Scientist: Let me put the two sequences down first.
Target, a YwbE family protein, possibly only one domain of it: MSLEARAGTEPKRSGTEAEAIGSRRSMDGKNRKDIKPGMKVEIILKRDQKTGKLTEGVVKEILTNSSFHPHGIKVRLADGQVGRVARIVG
Starting binder, a nanobody: QVQLQESGGGLVQAGGSLRLSCAASGSTFGELIIGWYRQAPGKQRELVAHSLDVGNLYYADSVKGRFTISRDNAKNTVYLQMNSLKPEDTAVYYCNAERDLPDGYDYRYWGQGTQVTVSS

Modelled complex:
């Protein structure tokens, strides 16, 4: 977290703070519109939900139909693994 | 098929507390993602609190520090403890369950709702 763009989500604020919060929000993987096939992400597999272990991969398919999920948008990676996005890498 | 039944709503004065319950049947409760949503008259349904499991919780900013979600998997029941209630918390509260399949799409189930009314 070297720069302001990657900090986790926290309180909502005025318009200037909304821009900063919006950047962190777009990287946290909770909004379906921010995730596309081909993007590099870190997910939490179902078996890793207790530990929070992250698995990196490339999105193949989006499995959450709603626009928002509080625990992360569910995706299938190119290697077949399935989990909820914790961070969008690029 | 999962069936959800909410209870615990009612009329309460501002500053008061209520505890909502949601009992689930028809599935192994520990495999469900459970949450509370609310809908005030004329507004869209909004997420209030959500539990992936005991340690992975989410709260809307408007309720942080006042509401606590918890679950008792042995009783197939999830709770919403609502403290320091405000008139703005008046809504129908809905329990939501999601079956989080390890290799498939999410499936969601909704309860019928319980009314919470907070008077000034």
């Amino acid at each position: 977290m070297s720069l302001e763009a990657r900090a986790g989500t926290e309180p909502k604020r005025s318009g200037t703070e909304a821009e900063a919060i919006g950047s962190r929000r777009s990287m946290d993987g909770k909004n379906r519109k921010d995730i596309k096939p081909g993007m590099k992400v870190e997910i939490i597999l179902k078996r890793d939900q207790k530990t929070g272990k992250l698995t990196e991969g490339v999105v193949k398919e989006i499995l959450t139909n709603s626009s928002f999920h509080p625990h992360g948008i569910k995706v299938r990676l190119a290697d077949g693994q399935v989990g909820r996005v914790a961070r969008i890498v690029g | 098929q999962v069936q959800l039944q909410e209870s615990g709503g009612g009329l309460v004065q501002a500053g008061g507390s209520l505890r909502l319950s949601c009992a689930a049947s028809g599935s192994t409760f520990g495999e469900l993602i459970i949450g509370w949503y609310r809908q005030a008259p004329g507004k869209q349904r909004e997420l209030v609190a959500h539990s992936l499991d005991v340690g992975n919780l989410y709260y809307a900013d408007s309720v942080k520090g006042r509401f606590t979600i918890s679950r008792d998997n042995a009783k197939n029941t999830v709770y919403l403890q609502m403290n320091s209630l405000k008139p703005e918390d008046t809504a129908v509260y809905y329990c939501n369950a999601e079956r989080d399949l390890p290799d498939g799409y999410d499936y969601r189930y909704w309860g019928q709702g319980t009314q919470v009314t907070v008077s000034s």
Residues are numbered sequentially along each chain. Where on the target does the nanobody sit?

Colleague: On a patch rich in positive charge. The target contributes K46, Q49 and K50 from helices, K74, R76 and R84 from strands, and a loop stretch, F68, H69, P70 and H71. One acid, E61, lies near L63 and N65. In the nanobody, CDR2 mostly faces P70, H71 and Q49, while CDR3 reaches the lysines and arginines, with D100 and D106 modelled in salt bridges there. Both the structures and the effects on binding come from computation, not measurement, so read every result as a prediction.

Scientist: Start in CDR3, then. Step 1 has two mutations, L to F at position 101 and G to N at position 104. What happens?

Colleague: Predicted binding is unchanged, so the parent sequence stays as it is. Both binder residues hold the target's K74 through backbone hydrogen bonds, and both bonds are still there in the new model. The likely reason is that neither contact depends on the side chain that changes.

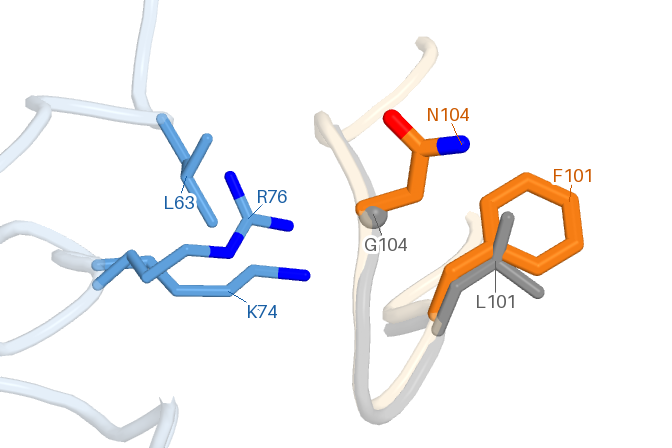
L101F and G104N near the target's L63, K74 and R76; old side chains are gray, new ones orange and target residues blue. Only one of the repeated predictions is pictured each time, with dashes for its possible hydrogen bonds; the description keeps to bonds found in a majority of the models.

Scientist: Step 2 pairs H to W at position 50, in CDR2, with P to Q at position 102, in CDR3. How does that do?

Colleague: It ranks lower, and neither mutation is kept. H50 sits against the target's P70 and H71 and hydrogen-bonds to H71, while P102 rests on K46. The model can't place either replacement with confidence. Tryptophan is much larger than histidine and may not fit the same space, but the two changes came together, so the blame can't be assigned.

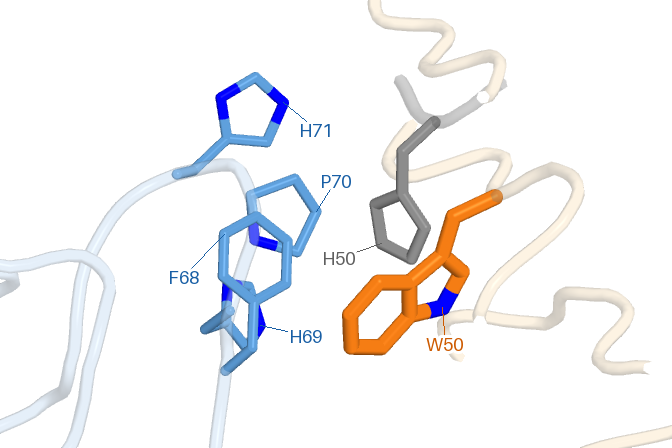
H50W beside the target's F68, H69, P70 and H71.

Scientist: Step 3 is also a pair in CDR3: D to E at position 106 and R to M at position 108. Does the prediction move?

Colleague: No, it comes out level, and the parent sequence stands. D106 forms salt bridges with the target's K74 and R84, and R108 contacts S66. Glutamate keeps the negative charge at 106, which may be why the swap is tolerated. Still, neither new side chain is placed reliably, so the contacts only hint at an explanation.

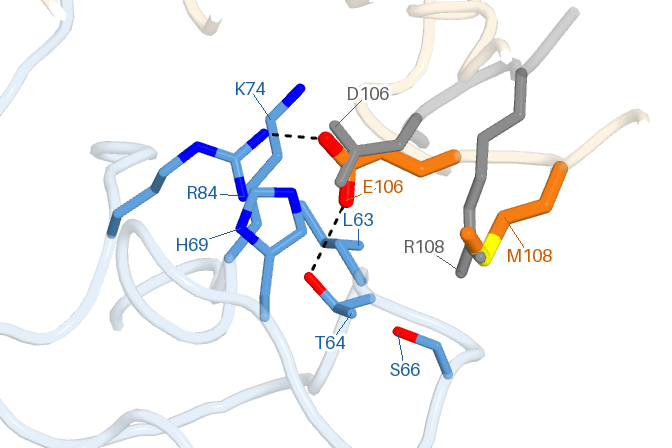
D106E and R108M with the target's L63, T64, S66, H69, K74 and R84.

Scientist: Now a single change in CDR2. Step 4 is N to H at position 56. What is the effect?

Colleague: Essentially none: the mutation is predicted to be harmless, and it isn't carried forward. The asparagine side chain hydrogen-bonds to the backbone of the target's Q49, and the histidine does the same in the model. Both side chains are polar, which probably lets one stand in for the other.

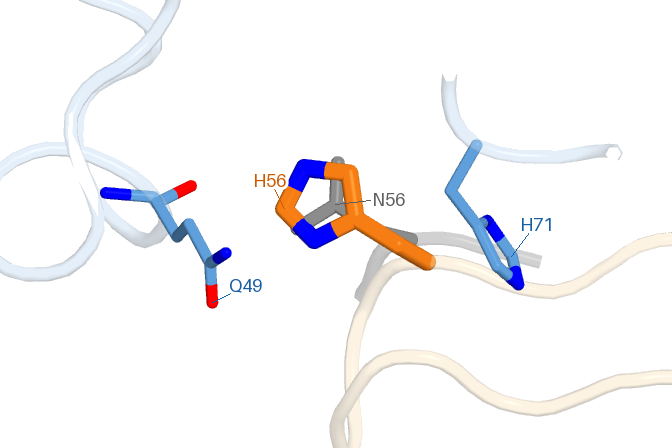
N56H next to the target's Q49 and H71.

Scientist: Step 5 goes back to CDR3, with E to H at position 98. Better, worse or the same?

Colleague: Worse. This mutation is predicted to be harmful and is dropped. E98 makes a hydrogen bond to the target's H69, and the histidine that replaces it has no dependable position. The swap also removes a negative charge from a binder facing many lysines and arginines, which may be part of the cost. Since nothing else changed, the drop belongs to this position.

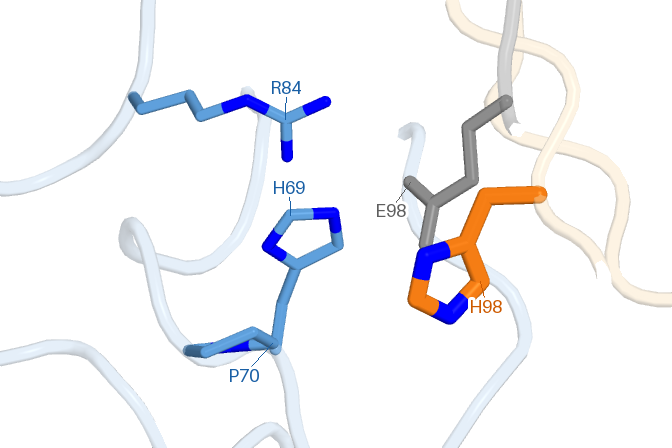
E98H near the target's H69, P70 and R84.

Scientist: Step 6 trims a side chain in CDR2, S to A at position 51. Does the target notice?

Colleague: Not in the prediction, where binding is unchanged, and the serine remains. It only grazes the target's H71, and alanine does the same. With so slight a contact, there is probably little to lose.

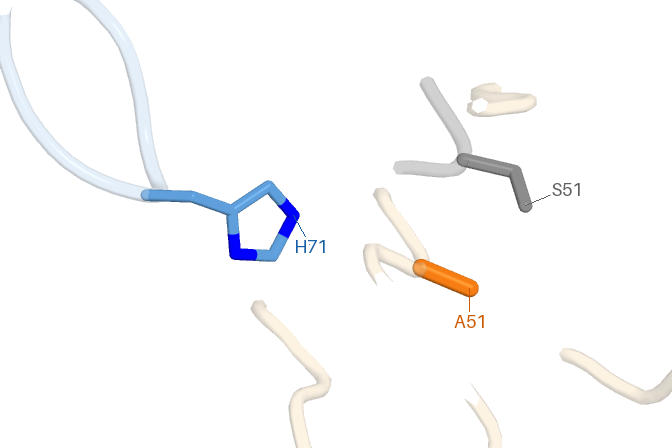
S51A beside the target's H71.

Scientist: Step 7 changes I to L at position 33, in CDR1, and L to S at position 57, in CDR2. What comes of it?

Colleague: Another tie, so neither is adopted. I33 lightly touches the target's H69, H71 and R84, and leucine keeps all but the H71 touch. L57 has only a faint contact with H71, which serine loses. Both positions seem to lie at the margin of the interface, which would explain the small effect.

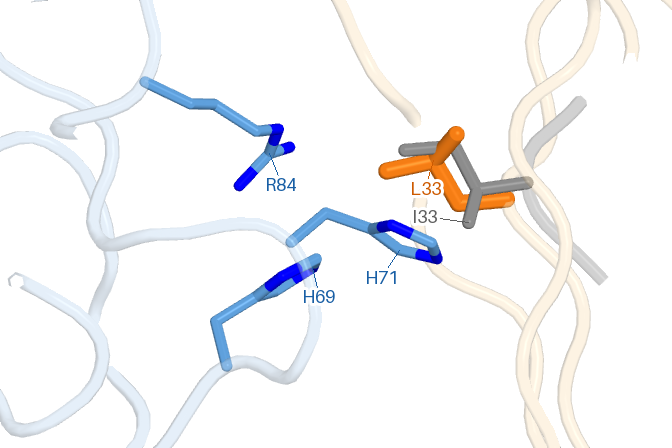
I33L with the target's H69, H71 and R84.

Scientist: Step 8 takes S to T at position 51 together with D to R at position 106. How does the pair rank?

Colleague: It ranks lower than the parent sequence, which is kept. D106 is the residue bridging the target's K74 and R84, and arginine would put a positive charge where those two are already positive. Repulsion is a reasonable suspicion. The model doesn't settle on a place for either new side chain, though, and threonine at 51 hasn't been tried alone.

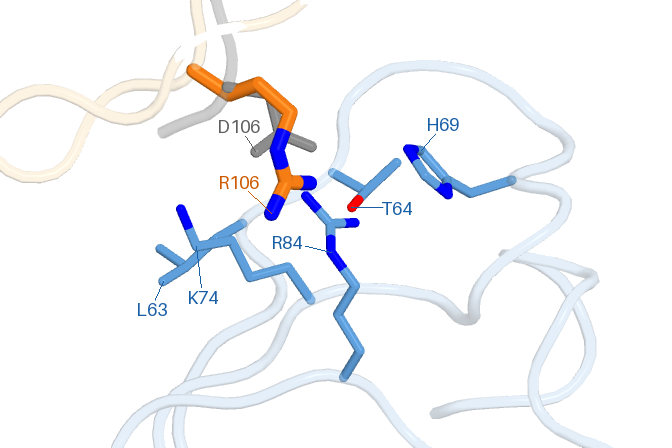
D106R, laid onto the earlier design's pose, with the target's L63, T64, H69, K74 and R84.

Scientist: Step 9 puts a charge at the edge of CDR2, L to E at position 57. Does it help?

Colleague: It neither helps nor hurts; predicted binding is unchanged and the leucine stays. That leucine only skims the target's H71, and the glutamate's position is uncertain. A negative charge might be expected to suit this basic surface, but here it finds no clear partner.

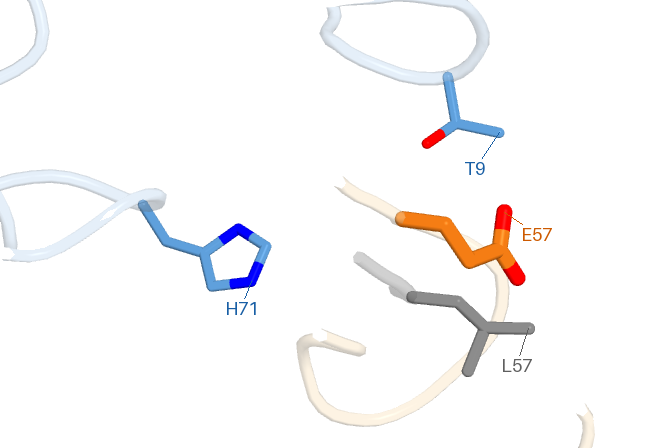
L57E near the target's T9 and H71.

Scientist: Step 10 joins S to D at position 51 with Y to F at position 58, both in CDR2. What does the prediction say?

Colleague: No real difference, so the parent sequence carries on. Y58 lies against the target's P70, and phenylalanine keeps the aromatic ring while losing the hydroxyl. That likeness may account for the tie, although neither new side chain is modelled with confidence.

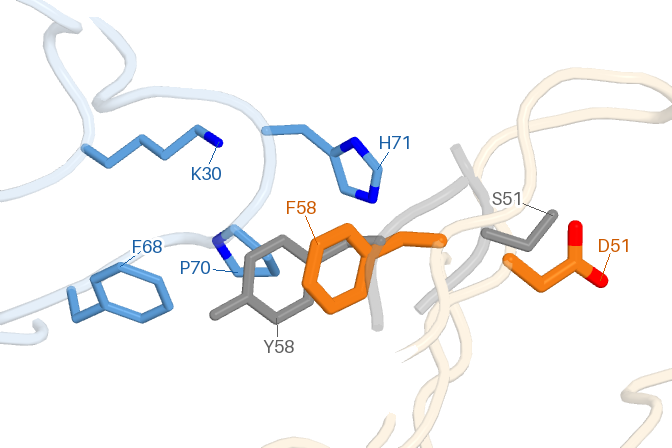
Y58F and S51D with the target's K30, F68, P70 and H71.

Scientist: Step 11 is a single mutation in CDR3, Y to R at position 105. Where does it land?

Colleague: Far ahead in the prediction, and it becomes part of the parent sequence. The tyrosine hydrogen-bonds to the target's E61 and packs against L63. The arginine keeps the packing, turns the E61 contact into a salt bridge, and adds hydrogen bonds to the backbone of L63 and to N65. The gain probably comes from pairing a positive side chain with the acid in this patch.

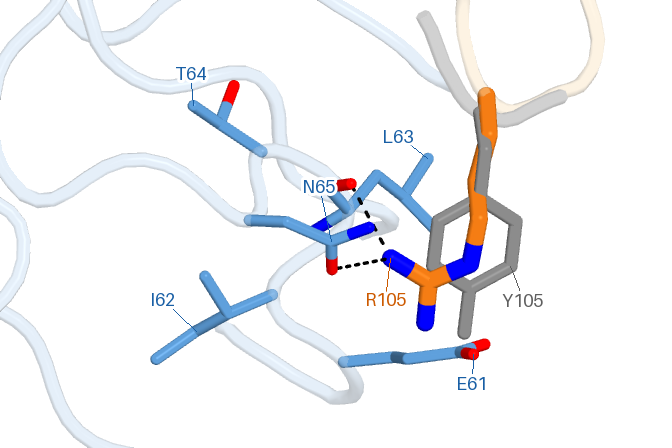
Y105R with the target's E61, I62, L63, T64 and N65.

Scientist: So R105 is in place from here on. Step 12 adds S to F at position 51 and G to R at position 104. What follows?

Colleague: A large drop. The pair falls far behind in the prediction and is rejected. G104 holds the target's K74 through its backbone, and the model gives no reliable position for arginine there or for phenylalanine at 51. Both replacements are much bulkier than the originals, so crowding is a fair guess, but the step can't say which one does the damage.

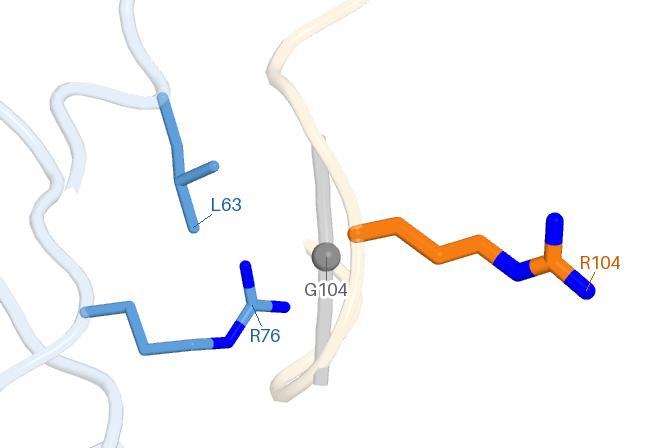
G104R near the target's L63 and R76.

Scientist: Step 13 combines I to H at position 33 with D to S at position 103. Any change?

Colleague: None to speak of in the ranking, and the parent sequence is retained. D103 hydrogen-bonds to the target's R76 through its backbone, and serine preserves that. Yet the whole pose shifts, and hydrogen bonds from L52 to H71 and from D100 to K46 and Q49 disappear. The contacts don't explain why those losses carry no predicted penalty.

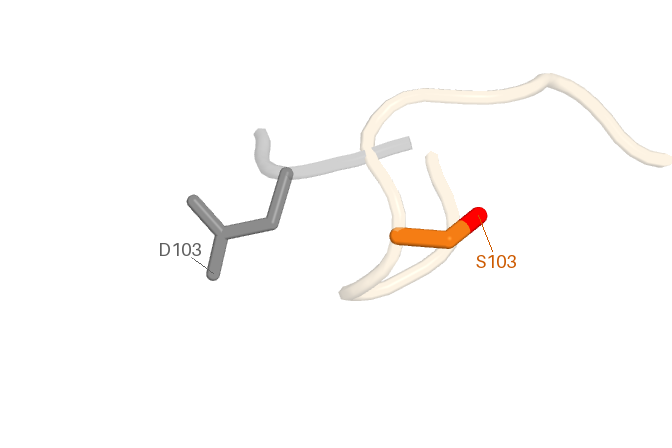
D103S, with the old binder laid onto the new pose; no target residue is close enough to be drawn.

Scientist: Step 14 changes L to T at position 57 and D to E at position 100. Does this pair move the ranking?

Colleague: Yes, it ranks higher, and both mutations are carried forward. The contacts give no obvious reason. D100 bridges the target's K46, K74 and R84, while E100 keeps only the salt bridge with K74. T57 grazes H71 much as leucine did. V54 gains packing on Q49, but R105 loses its hydrogen bond to N65, and contacts from L101 and P102 go too. The improvement belongs to the pair.

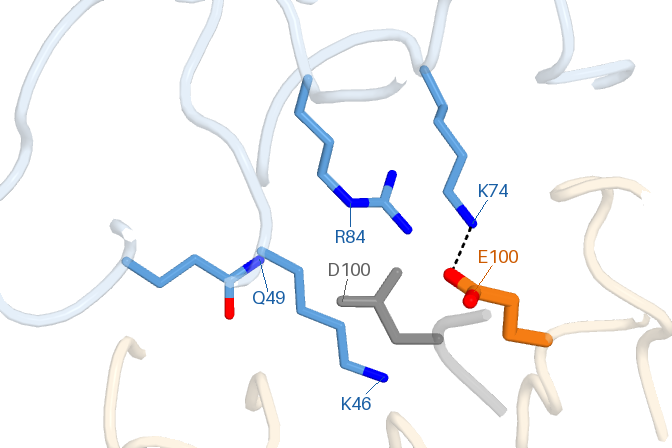
D100E with the target's K46, Q49, K74 and R84.

Scientist: Step 15 is in CDR1, G to S at position 30. Does it matter?

Colleague: Apparently not. The mutation is predicted to be harmless, and the glycine stays. Neither residue has a steady contact with the target, so a neutral result is what one would expect.

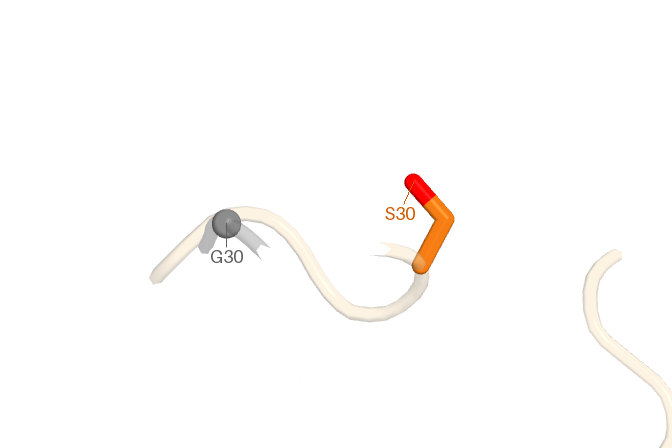
G30S, with the old binder laid onto the new pose; no target residue is close enough to be drawn.

Scientist: Step 16 brings N to I at position 56 and R to P at position 108. What is the outcome?

Colleague: Predicted binding is improved, and both mutations join the parent sequence. Again the contacts are a poor guide. By this stage N56 only brushes the target's Q49 and H71, and isoleucine does likewise. R108 had a slight touch on S66, which proline gives up. Elsewhere, Y58 gains packing on K30 and V54 loses its packing on Q49. Neither mutation can claim the gain alone.

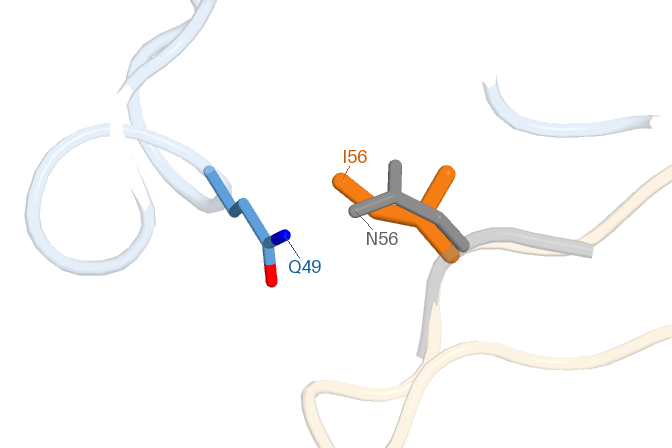
N56I beside the target's Q49.

Scientist: Step 17 returns to position 50, with H to L there and S to V at position 51. How does it fare?

Colleague: Badly: it ranks far lower, and the parent sequence is kept. Leucine still packs on the target's P70 and H71 but loses the hydrogen bond to H71, which a nonpolar side chain can't replace. L52 and Y58 also lose some of their packing. A new salt bridge between E98 and R84 doesn't rescue the prediction, and valine at 51 may share the blame.

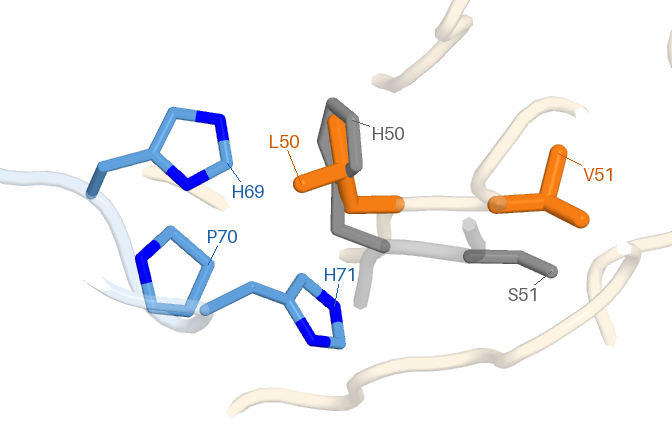
H50L and S51V with the target's H69, P70 and H71.

Scientist: Step 18 tries a small polar residue instead, H to S at position 50, along with D to W at position 106. Is that any different?

Colleague: No, this pair also comes out far behind and goes no further. S50 keeps the packing and the hydrogen bond to H71 in the model. W106, however, loses the salt bridges with the target's K74 and R84 and only grazes N65 and S66. Losing that negative charge is the likelier problem, though the smaller side chain at 50 isn't cleared.

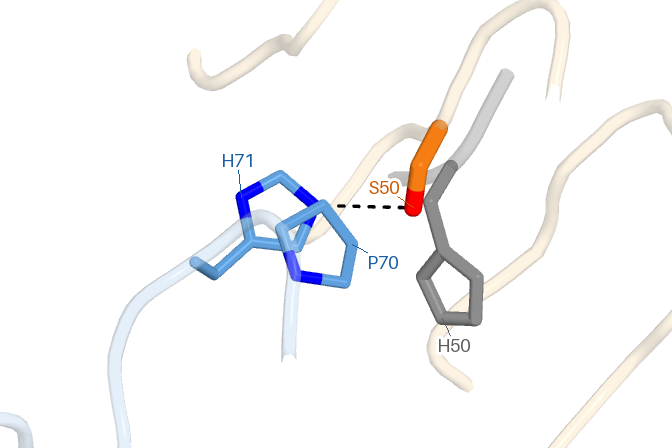
H50S near the target's P70 and H71.

Scientist: Step 19 is a lone mutation in CDR2, G to D at position 55. Does the added acid pay off?

Colleague: It doesn't; the mutation is predicted to be harmful, and the glycine stays. D55 does form a salt bridge with the target's K50. But the pose shifts, D53 loses its salt bridge with K46, and V54 no longer packs on K50. The new contact seems to come at the expense of old ones.

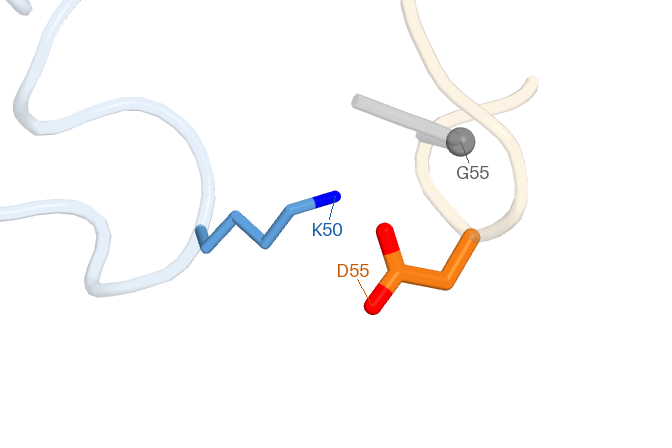
G55D, with the old binder laid onto the new pose, near the target's K50.

Scientist: Which design stands at the end, and how does it differ from the start?

Colleague: It is the parent sequence from step 16, carrying R105, T57, E100, I56 and P108. It ranks far higher than the starting design, and its modelled interface is moderately confident.
Final design: QVQLQESGGGLVQAGGSLRLSCAASGSTFGELIIGWYRQAPGKQRELVAHSLDVGITYYADSVKGRFTISRDNAKNTVYLQMNSLKPEDTAVYYCNAERELPDGRDYPYWGQGTQVTVSS

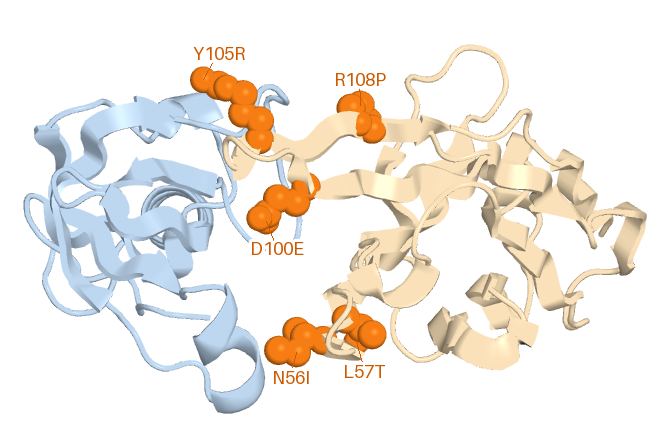
The whole final complex, target pale blue and binder pale orange, with the side chains that differ from the start as orange spheres.

Scientist: So what does this target want from a binder?

Colleague: Mainly, charges matched to its own. The clearest lesson is position 105: the predictions favor arginine, which can pair with E61 and still pack on L63. That mutation was tested alone.

Around it, the basic patch calls for acids. Position 98 favors glutamate, since histidine alone ranks lower. At 106, keep a negative charge: aspartate bridges K74 and R84, glutamate is tolerated in a pair, and the pairs containing arginine or tryptophan rank lower. At 100, either acid can work, with glutamate part of a better-ranked pair.

Position 50 favors histidine, which packs on P70 and H71 and hydrogen-bonds to H71. Tryptophan, leucine and serine all appear in lower-ranked pairs, so the evidence is consistent but never isolated. Nearby, L47, L52 and Y58 supply packing around P70, H71 and F68. Only Y58 was varied, and phenylalanine in a pair made no difference.

Positions 103 and 104 work through their backbones, so modest side chains there are tolerated, at least in pairs. Arginine at 104 is best avoided, with the caveat that phenylalanine at 51 came with it.

Scientist: And the edges?

Colleague: Positions 30, 33 and 57 are forgiving in the predictions, and so is 51 when the change is to alanine. Threonine at 57 and the isoleucine at 56 with proline at 108 came in favorable pairs, for reasons the contacts don't show.

The caution is position 55: keep glycine. An extra acid isn't automatically useful, even on a basic surface, if it disturbs the contacts already in place. Whether any of these designs really binds is still unknown.